Scientist: A tyrosine sits amid the strands that form this site on translation initiation factor 5A from Methanosarcina acetivorans, with isoleucines and charged residues nearby. The binder is an antibody Fv, numbered sequentially along each chain.

The target is: MKQQVEVKDLKEGKYVIIDDEACVIKSISKSKPGKHGAAKARVEAIGLFDNQKRSYIGSVANKIYVPIVERKSAQVISITGDIAQLMDMGDFSTFEIVIPDEYKDKVKEGEEVSYITALGKIKLDIRT

The starting design is: VH: EVQLVQSGAEVKKPGESLKISCKGSGYNFTKSIIGWVRQMPGKGLEWMGLIQLYYDNIEYSPSFQGQVTISADKSITTAYLQWSSLKASDTAMYYCARVVGRGVYQVDSWGQGTLVTVSS VL: DIVMTQTPLSSPVTLGQPASISCRSSQSLVDSDGLNYLSWLQQRPGQPPRLLIYEASNRFSGVPDRFSGSGAGTDFTLKISRVEAEDVGVYYCMQLFELPFTFGGGTKVEIK

Colleague: Every structure and binding change here is a computational prediction, not an observation. Initially, heavy-chain CDR-H2 meets that tyrosine, target Tyr56, and the acidic loop at Asp19 and Asp20. CDR-H3 and the light-chain loops gather around target Ile57 and Arg42.

Scientist: Would you keep the heavy-chain Gly101Thr/light-chain Glu98Asp mutant or drop it?

Colleague: Either way; predicted binding hardly shifts, so the start remains our baseline. In CDR-H3, Thr101 only grazes the target, as glycine does. In CDR-L3, the shorter Asp98 gives up glutamate's packing against target Ser31. The pose also moves, and this pair alone cannot separate the two effects.

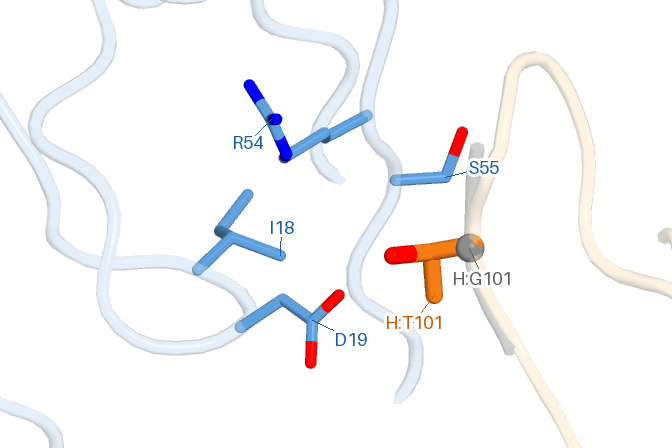
Heavy-chain Gly101Thr is shown near target Ile18, Asp19, Arg54 and Ser55, with the old binder overlaid on the new pose, the old residue gray, the new orange and the target blue. Only one of the repeated predictions is pictured each time, with dashes for its possible hydrogen bonds; a bond that most other predictions lack is treated as absent in the text.

Scientist: How does light-chain Phe97Tyr/Glu98Asp affect affinity?

Colleague: Predicted affinity decreases, and the baseline stays. In CDR-L3, Tyr97 keeps the backbone hydrogen bond to target Arg42 and adds further bonding and packing there. Asp98 hydrogen-bonds to target Ser31 instead of packing against it, in a shifted pose. These plausible contacts don't explain the loss.

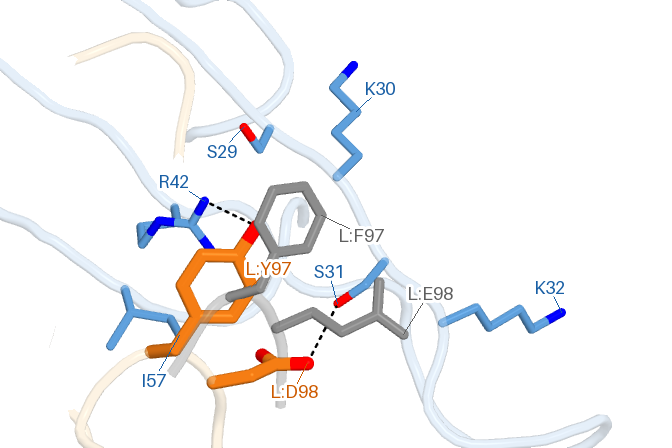
Light-chain Phe97Tyr/Glu98Asp is shown with target Ser31, Arg42 and Ile57.

Scientist: Is binding impaired by light-chain Glu98Asp alone?

Colleague: Yes, the model has it impaired, so this mutant is set aside. The pose shifts, and Asp98 lies against target Ile57 rather than Ser31. Since the charge is unchanged, the shorter reach probably accounts for the cost.

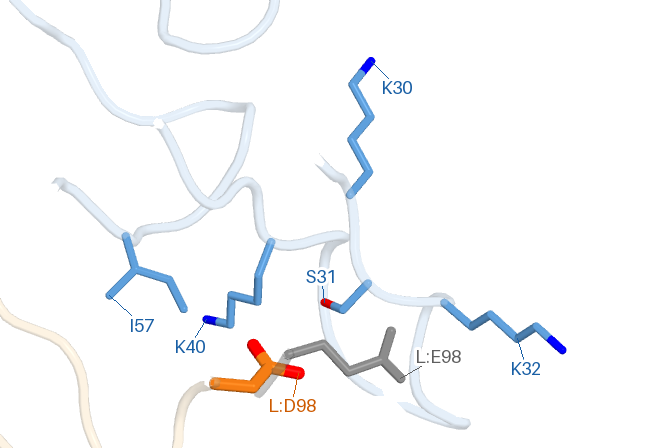
Light-chain Glu98Asp appears with target Ser31, Lys40 and Ile57.

Scientist: Does heavy-chain Leu50Trp help or hurt?

Colleague: It hurts predicted binding badly, so leucine stays. This CDR-H2 leucine has no consistent target contact, and tryptophan merely brushes target Ile57. The pose moves, perhaps because the bulky ring crowds neighbouring binder loops while offering the target little.

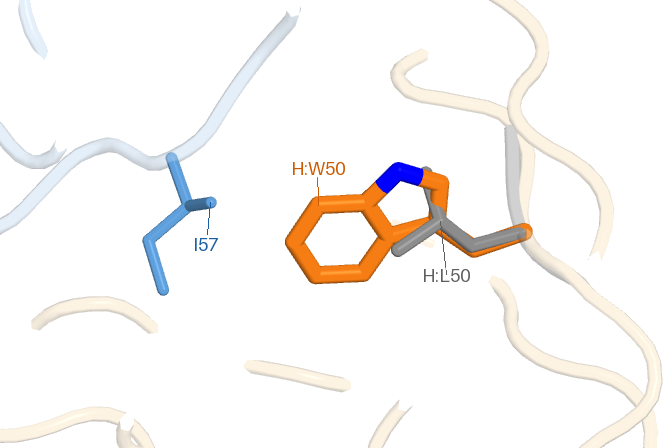
Heavy-chain Leu50Trp is shown beside target Ile57, with the old binder overlaid on the new pose.

Scientist: Would you keep or drop heavy-chain Ile33Asn/light-chain Glu98Asp?

Colleague: Keep it; predicted binding improves, and both substitutions enter the baseline. In CDR-H1, Ile33 skims target Ile57, whereas Asn33 skims Asp19. Light-chain Asp98 only grazes target Ser31 and Lys40. As the pose shifts, heavy-chain Lys31 gains a salt bridge to target Asp20, and heavy-chain Gln52 a hydrogen bond to target Tyr56. Because Glu98Asp alone is unfavorable, Asn33 likely drives the gain, perhaps by letting its neighbours settle differently.

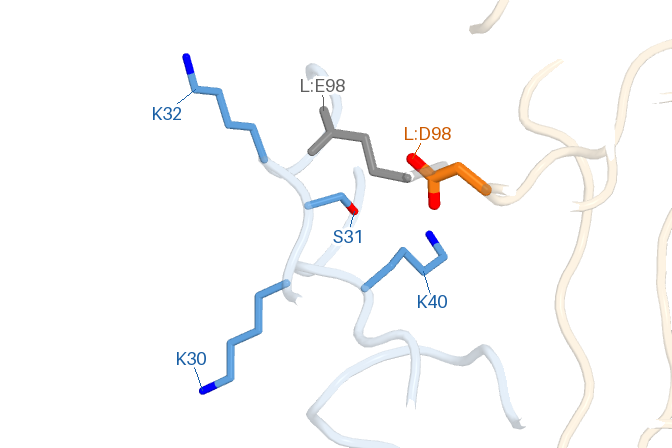
Light-chain Glu98Asp is drawn with target Lys30, Ser31, Lys32 and Lys40.

Scientist: What does heavy-chain Gln52Asp/light-chain Phe97Tyr do to affinity?

Colleague: Computed affinity falls sharply, and neither is kept. In CDR-H2, Gln52 packs against target Tyr56 and hydrogen-bonds to it and to the Ile57 backbone. The shorter, charged aspartate scarcely reaches Tyr56, while light-chain Tyr97 adds a hydrogen bond to target Arg42. Losing glutamine's contacts is a plausible cause, though the pair doesn't isolate it.

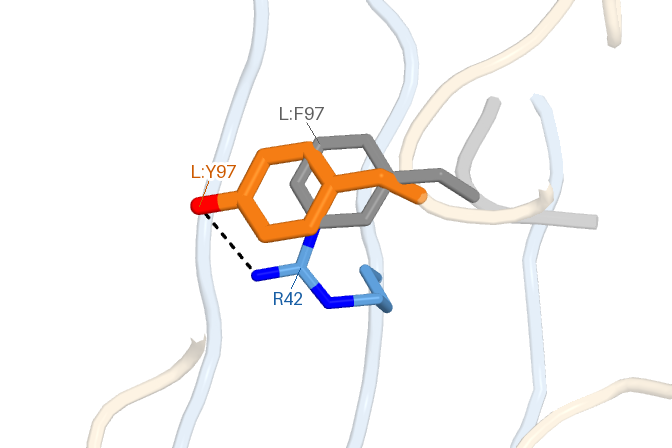
Light-chain Phe97Tyr is shown beside target Arg42.

Scientist: Is binding impaired by heavy-chain Tyr54Lys?

Colleague: Yes, it is predicted to weaken, so tyrosine stays. This CDR-H2 tyrosine hydrogen-bonds to target Lys2 and Asp20 and rests against Ile17, Asp20 and Tyr65. Lysine gains a salt bridge to Asp20, but loses some packing and brings positive charge near Lys2. A neutral, polar ring seems better suited between opposite charges.

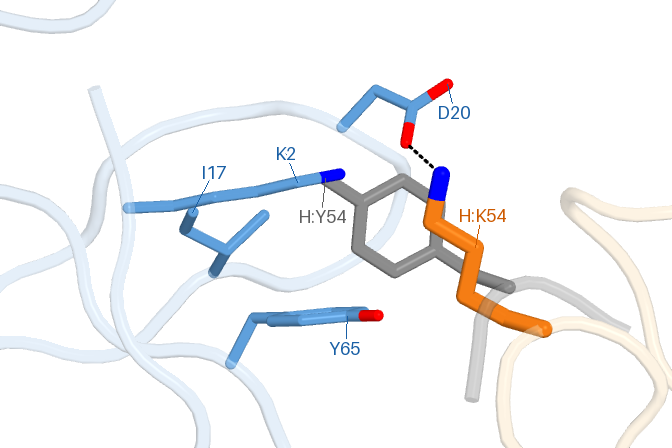
Heavy-chain Tyr54Lys appears with target Lys2, Ile17, Asp20 and Tyr65.

Scientist: Does heavy-chain Gly101Thr help or hurt on this baseline?

Colleague: It helps slightly in the prediction and joins the baseline. Glycine hydrogen-bonds through its backbone to target Asp19 and Ser55. Threonine bonds to Asp19 through its side chain and packs against Ser55, suggesting that a small polar group fits here.

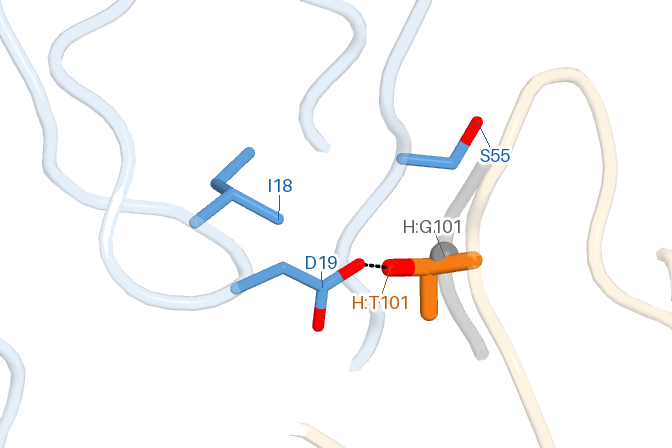
Heavy-chain Gly101Thr is drawn with target Ile18, Asp19 and Ser55.

Scientist: Would you keep the heavy-chain Tyr55Phe mutant or drop it?

Colleague: Drop it; modelled binding suffers greatly. In CDR-H2, Tyr55 hydrogen-bonds to the target Ile17 backbone and packs against Tyr56, Ile64 and Tyr65. Phenylalanine still finds packing, now including target Gln4 and Lys63, but loses that bond and the Tyr56 contact. Only the hydroxyl differs, so it probably anchors the ring.

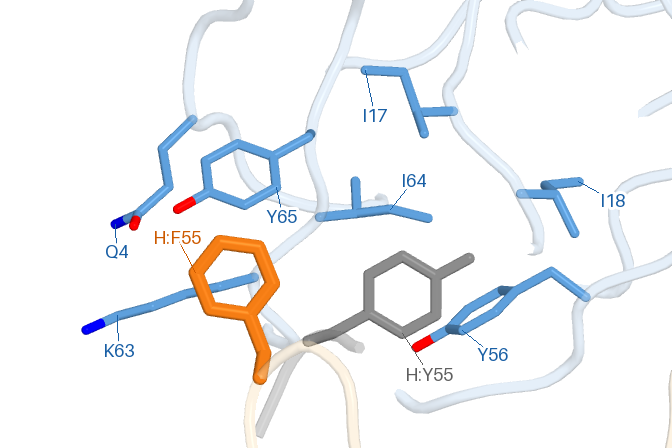
Heavy-chain Tyr55Phe is shown among target Gln4, Ile17, Tyr56, Lys63, Ile64 and Tyr65.

Scientist: Evaluate the effect of heavy-chain Gln52Ile on affinity.

Colleague: Predicted affinity drops steeply, so glutamine stays. The model cannot place this mutant reliably, leaving its contacts unknown. Isoleucine's branched hydrocarbon cannot reproduce glutamine's hydrogen bonds to target Tyr56 and the Ile57 backbone, which may explain the loss.

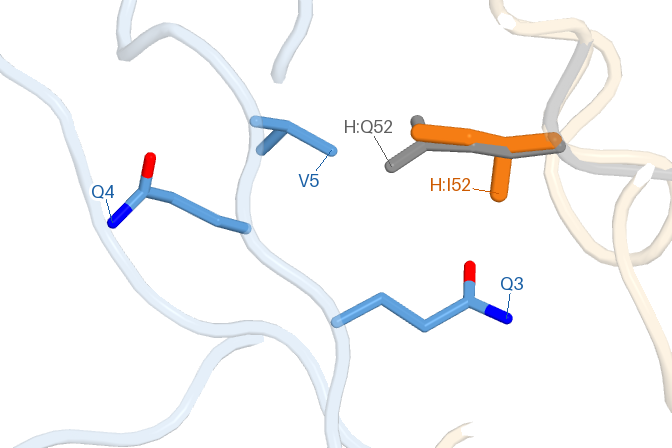
Heavy-chain Gln52Ile is drawn with target Gln3, Gln4 and Val5, with the old binder overlaid on the new pose.

Scientist: Is binding impaired by light-chain Tyr37Trp?

Colleague: Not at all; predicted binding is enhanced, making this the baseline. In CDR-L1, tyrosine hydrogen-bonds to and packs against target Ser55. Tryptophan gives up the bond but spreads across target Arg42, Ser55 and Ile57, a patch that apparently suits a broader ring. Heavy-chain Thr101 and Tyr105 also gain hydrogen bonds to the target Ser55 backbone.

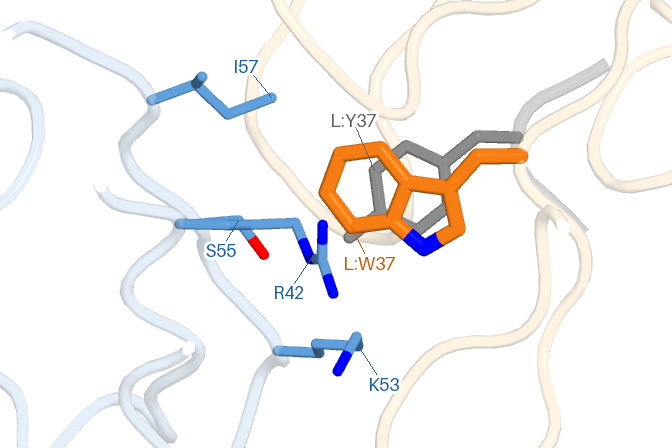
Light-chain Tyr37Trp appears with target Arg42, Lys53, Ser55 and Ile57.

Scientist: Does heavy-chain Arg102Pro help or hurt?

Colleague: Neither, by prediction, so the baseline holds. This CDR-H3 arginine packs against the target's Gln52 but sits near its like-charged Arg54. Proline just brushes target Lys53, and neighbouring hydrogen bonds rearrange. Relief from repulsion may offset the lost contacts.

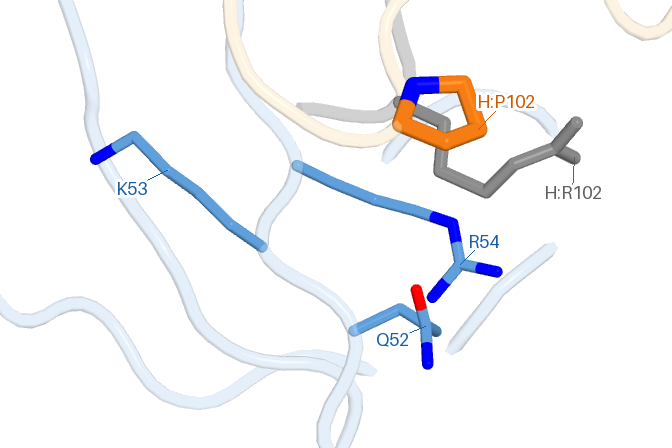
Heavy-chain Arg102Pro is shown with target Gln52, Lys53 and Arg54.

Scientist: Would you keep or drop heavy-chain Asn57Asp/Gly103Ser?

Colleague: Either way; computed binding is about level, and neither is carried forward. In CDR-H2, Asp57 retains the hydrogen bond to target Tyr56 and trades one to the Lys63 backbone for one to Asn62. In CDR-H3, the backbone at position 103 switches its bond from target Lys53 to Ser55. These look like even exchanges, though opposing effects could cancel.

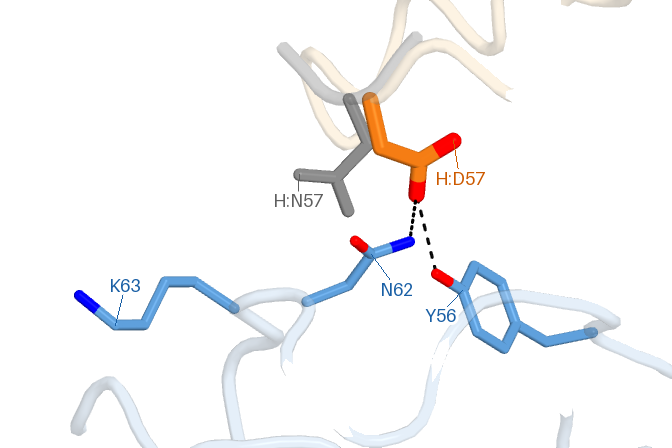
Heavy-chain Asn57Asp is drawn with target Tyr56, Asn62 and Lys63.

Scientist: How does heavy-chain Thr101Ser affect affinity?

Colleague: There is no discernible effect on predicted affinity, and threonine stays. Serine loses the hydrogen bond to target Asp19 and reaches the Ser55 backbone with its hydroxyl rather than its own backbone. Either small hydroxyl side chain seems adequate.

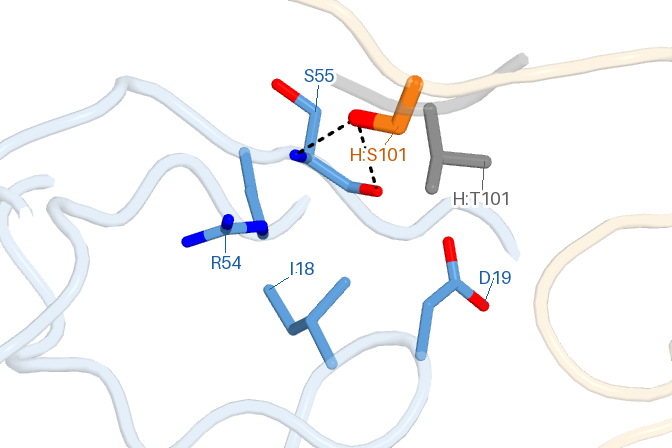
Heavy-chain Thr101Ser appears with target Ile18, Asp19, Arg54 and Ser55.

Scientist: Is binding impaired by light-chain Asp98Met?

Colleague: No, it's preserved in the model, and the baseline is unchanged. Aspartate only skims target Ser31, Lys40 and Ile57, and methionine only Ile57. Neither packs against Ser31 as the original glutamate does, which may be why they are interchangeable.

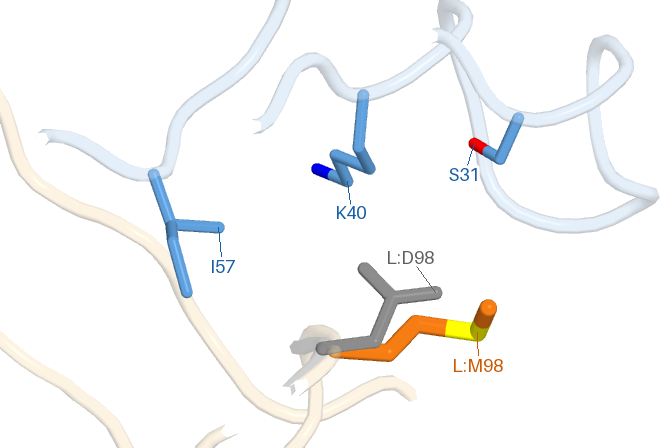
Light-chain Asp98Met is shown near target Ser31, Lys40 and Ile57.

Scientist: Does heavy-chain Lys31Asp help or hurt?

Colleague: It hurts predicted binding, so lysine stays. This CDR-H1 lysine packs against target Asp20 and forms a salt bridge with it. Aspartate instead puts negative charge beside both Asp19 and Asp20, probably turning attraction into repulsion.

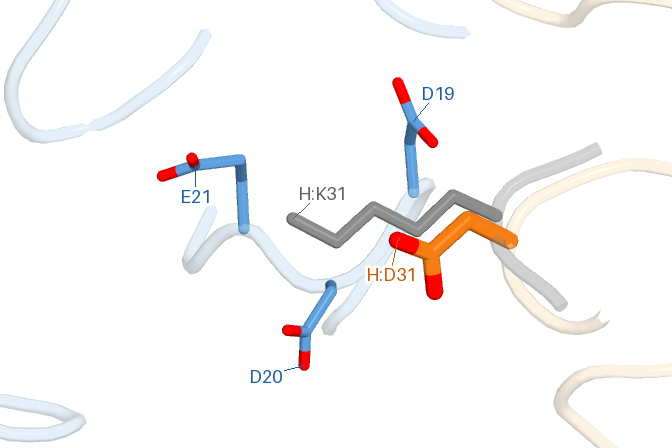
Heavy-chain Lys31Asp is drawn with target Asp19, Asp20 and Glu21.

Scientist: Would you keep or drop heavy-chain Gln52Leu/light-chain Trp37Tyr?

Colleague: Drop it; binding is expected to suffer severely. No trustworthy pose emerges, so contacts cannot explain it. Leucine lacks the amide that bonds to target Tyr56 and Ile57, and tyrosine reverses the favorable tryptophan substitution. Both may contribute, in unknown shares.

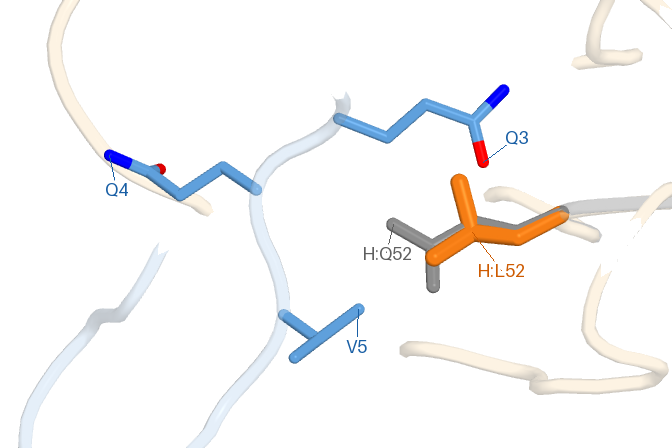
Heavy-chain Gln52Leu appears with target Gln3, Gln4 and Val5, with the old binder overlaid on the new pose.

Scientist: What is the effect of light-chain Leu96Ile on affinity?

Colleague: Computed affinity is essentially unchanged, so leucine stays. Both isomers make only glancing contact with target Ile57 from CDR-L3, so moving the branch probably matters little.

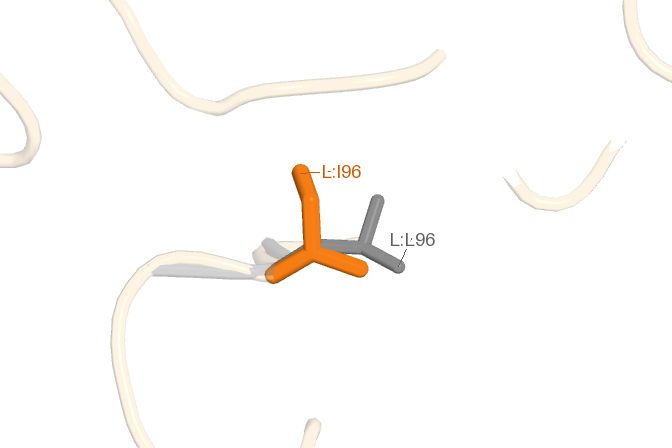
Light-chain Leu96Ile is shown with no target residue near enough to draw.

Scientist: Which design comes out best overall?

Colleague: The one carrying heavy-chain Ile33Asn/Gly101Thr and light-chain Tyr37Trp/Glu98Asp. It is predicted to bind far better than the start, with a confidently modelled interface.

Its sequence is: VH: EVQLVQSGAEVKKPGESLKISCKGSGYNFTKSNIGWVRQMPGKGLEWMGLIQLYYDNIEYSPSFQGQVTISADKSITTAYLQWSSLKASDTAMYYCARVVTRGVYQVDSWGQGTLVTVSS VL: DIVMTQTPLSSPVTLGQPASISCRSSQSLVDSDGLNWLSWLQQRPGQPPRLLIYEASNRFSGVPDRFSGSGAGTDFTLKISRVEAEDVGVYYCMQLFDLPFTFGGGTKVEIK

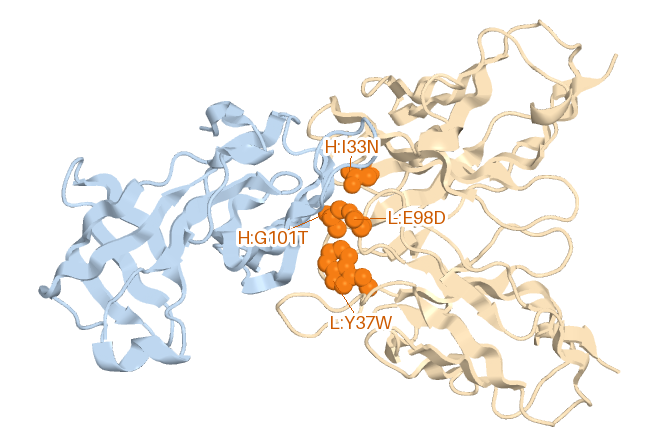
The whole final complex shows the target in pale blue, the binder in pale orange and side chains differing from the start as orange spheres.

Scientist: What does this target want from a binder?

Colleague: The predictions favor a CDR-H2 that combines packing with hydrogen bonds: heavy-chain Gln52 against target Tyr56 and the Ile57 backbone, heavy-chain Tyr55 reaching the target Ile17 backbone, and heavy-chain Tyr54 between target Lys2 and Asp20. Near the target's acidic loop, they favor a positive residue at heavy-chain 31, apparently asparagine at 33 and, slightly, a small hydroxyl side chain at 101. Across target Arg42, Ser55 and Ile57, they favor a broad tryptophan ring at light-chain 37.

They tolerate the substitutions tried at heavy-chain 102 and light-chain 96, and the pair at heavy-chain 57 and 103, while light-chain Asp98 shows no benefit of its own. On the heavy chain, they argue against tryptophan's bulk at 50, negative charge at 31, lysine at 54, and losing either the amide at 52 or the hydroxyl at 55.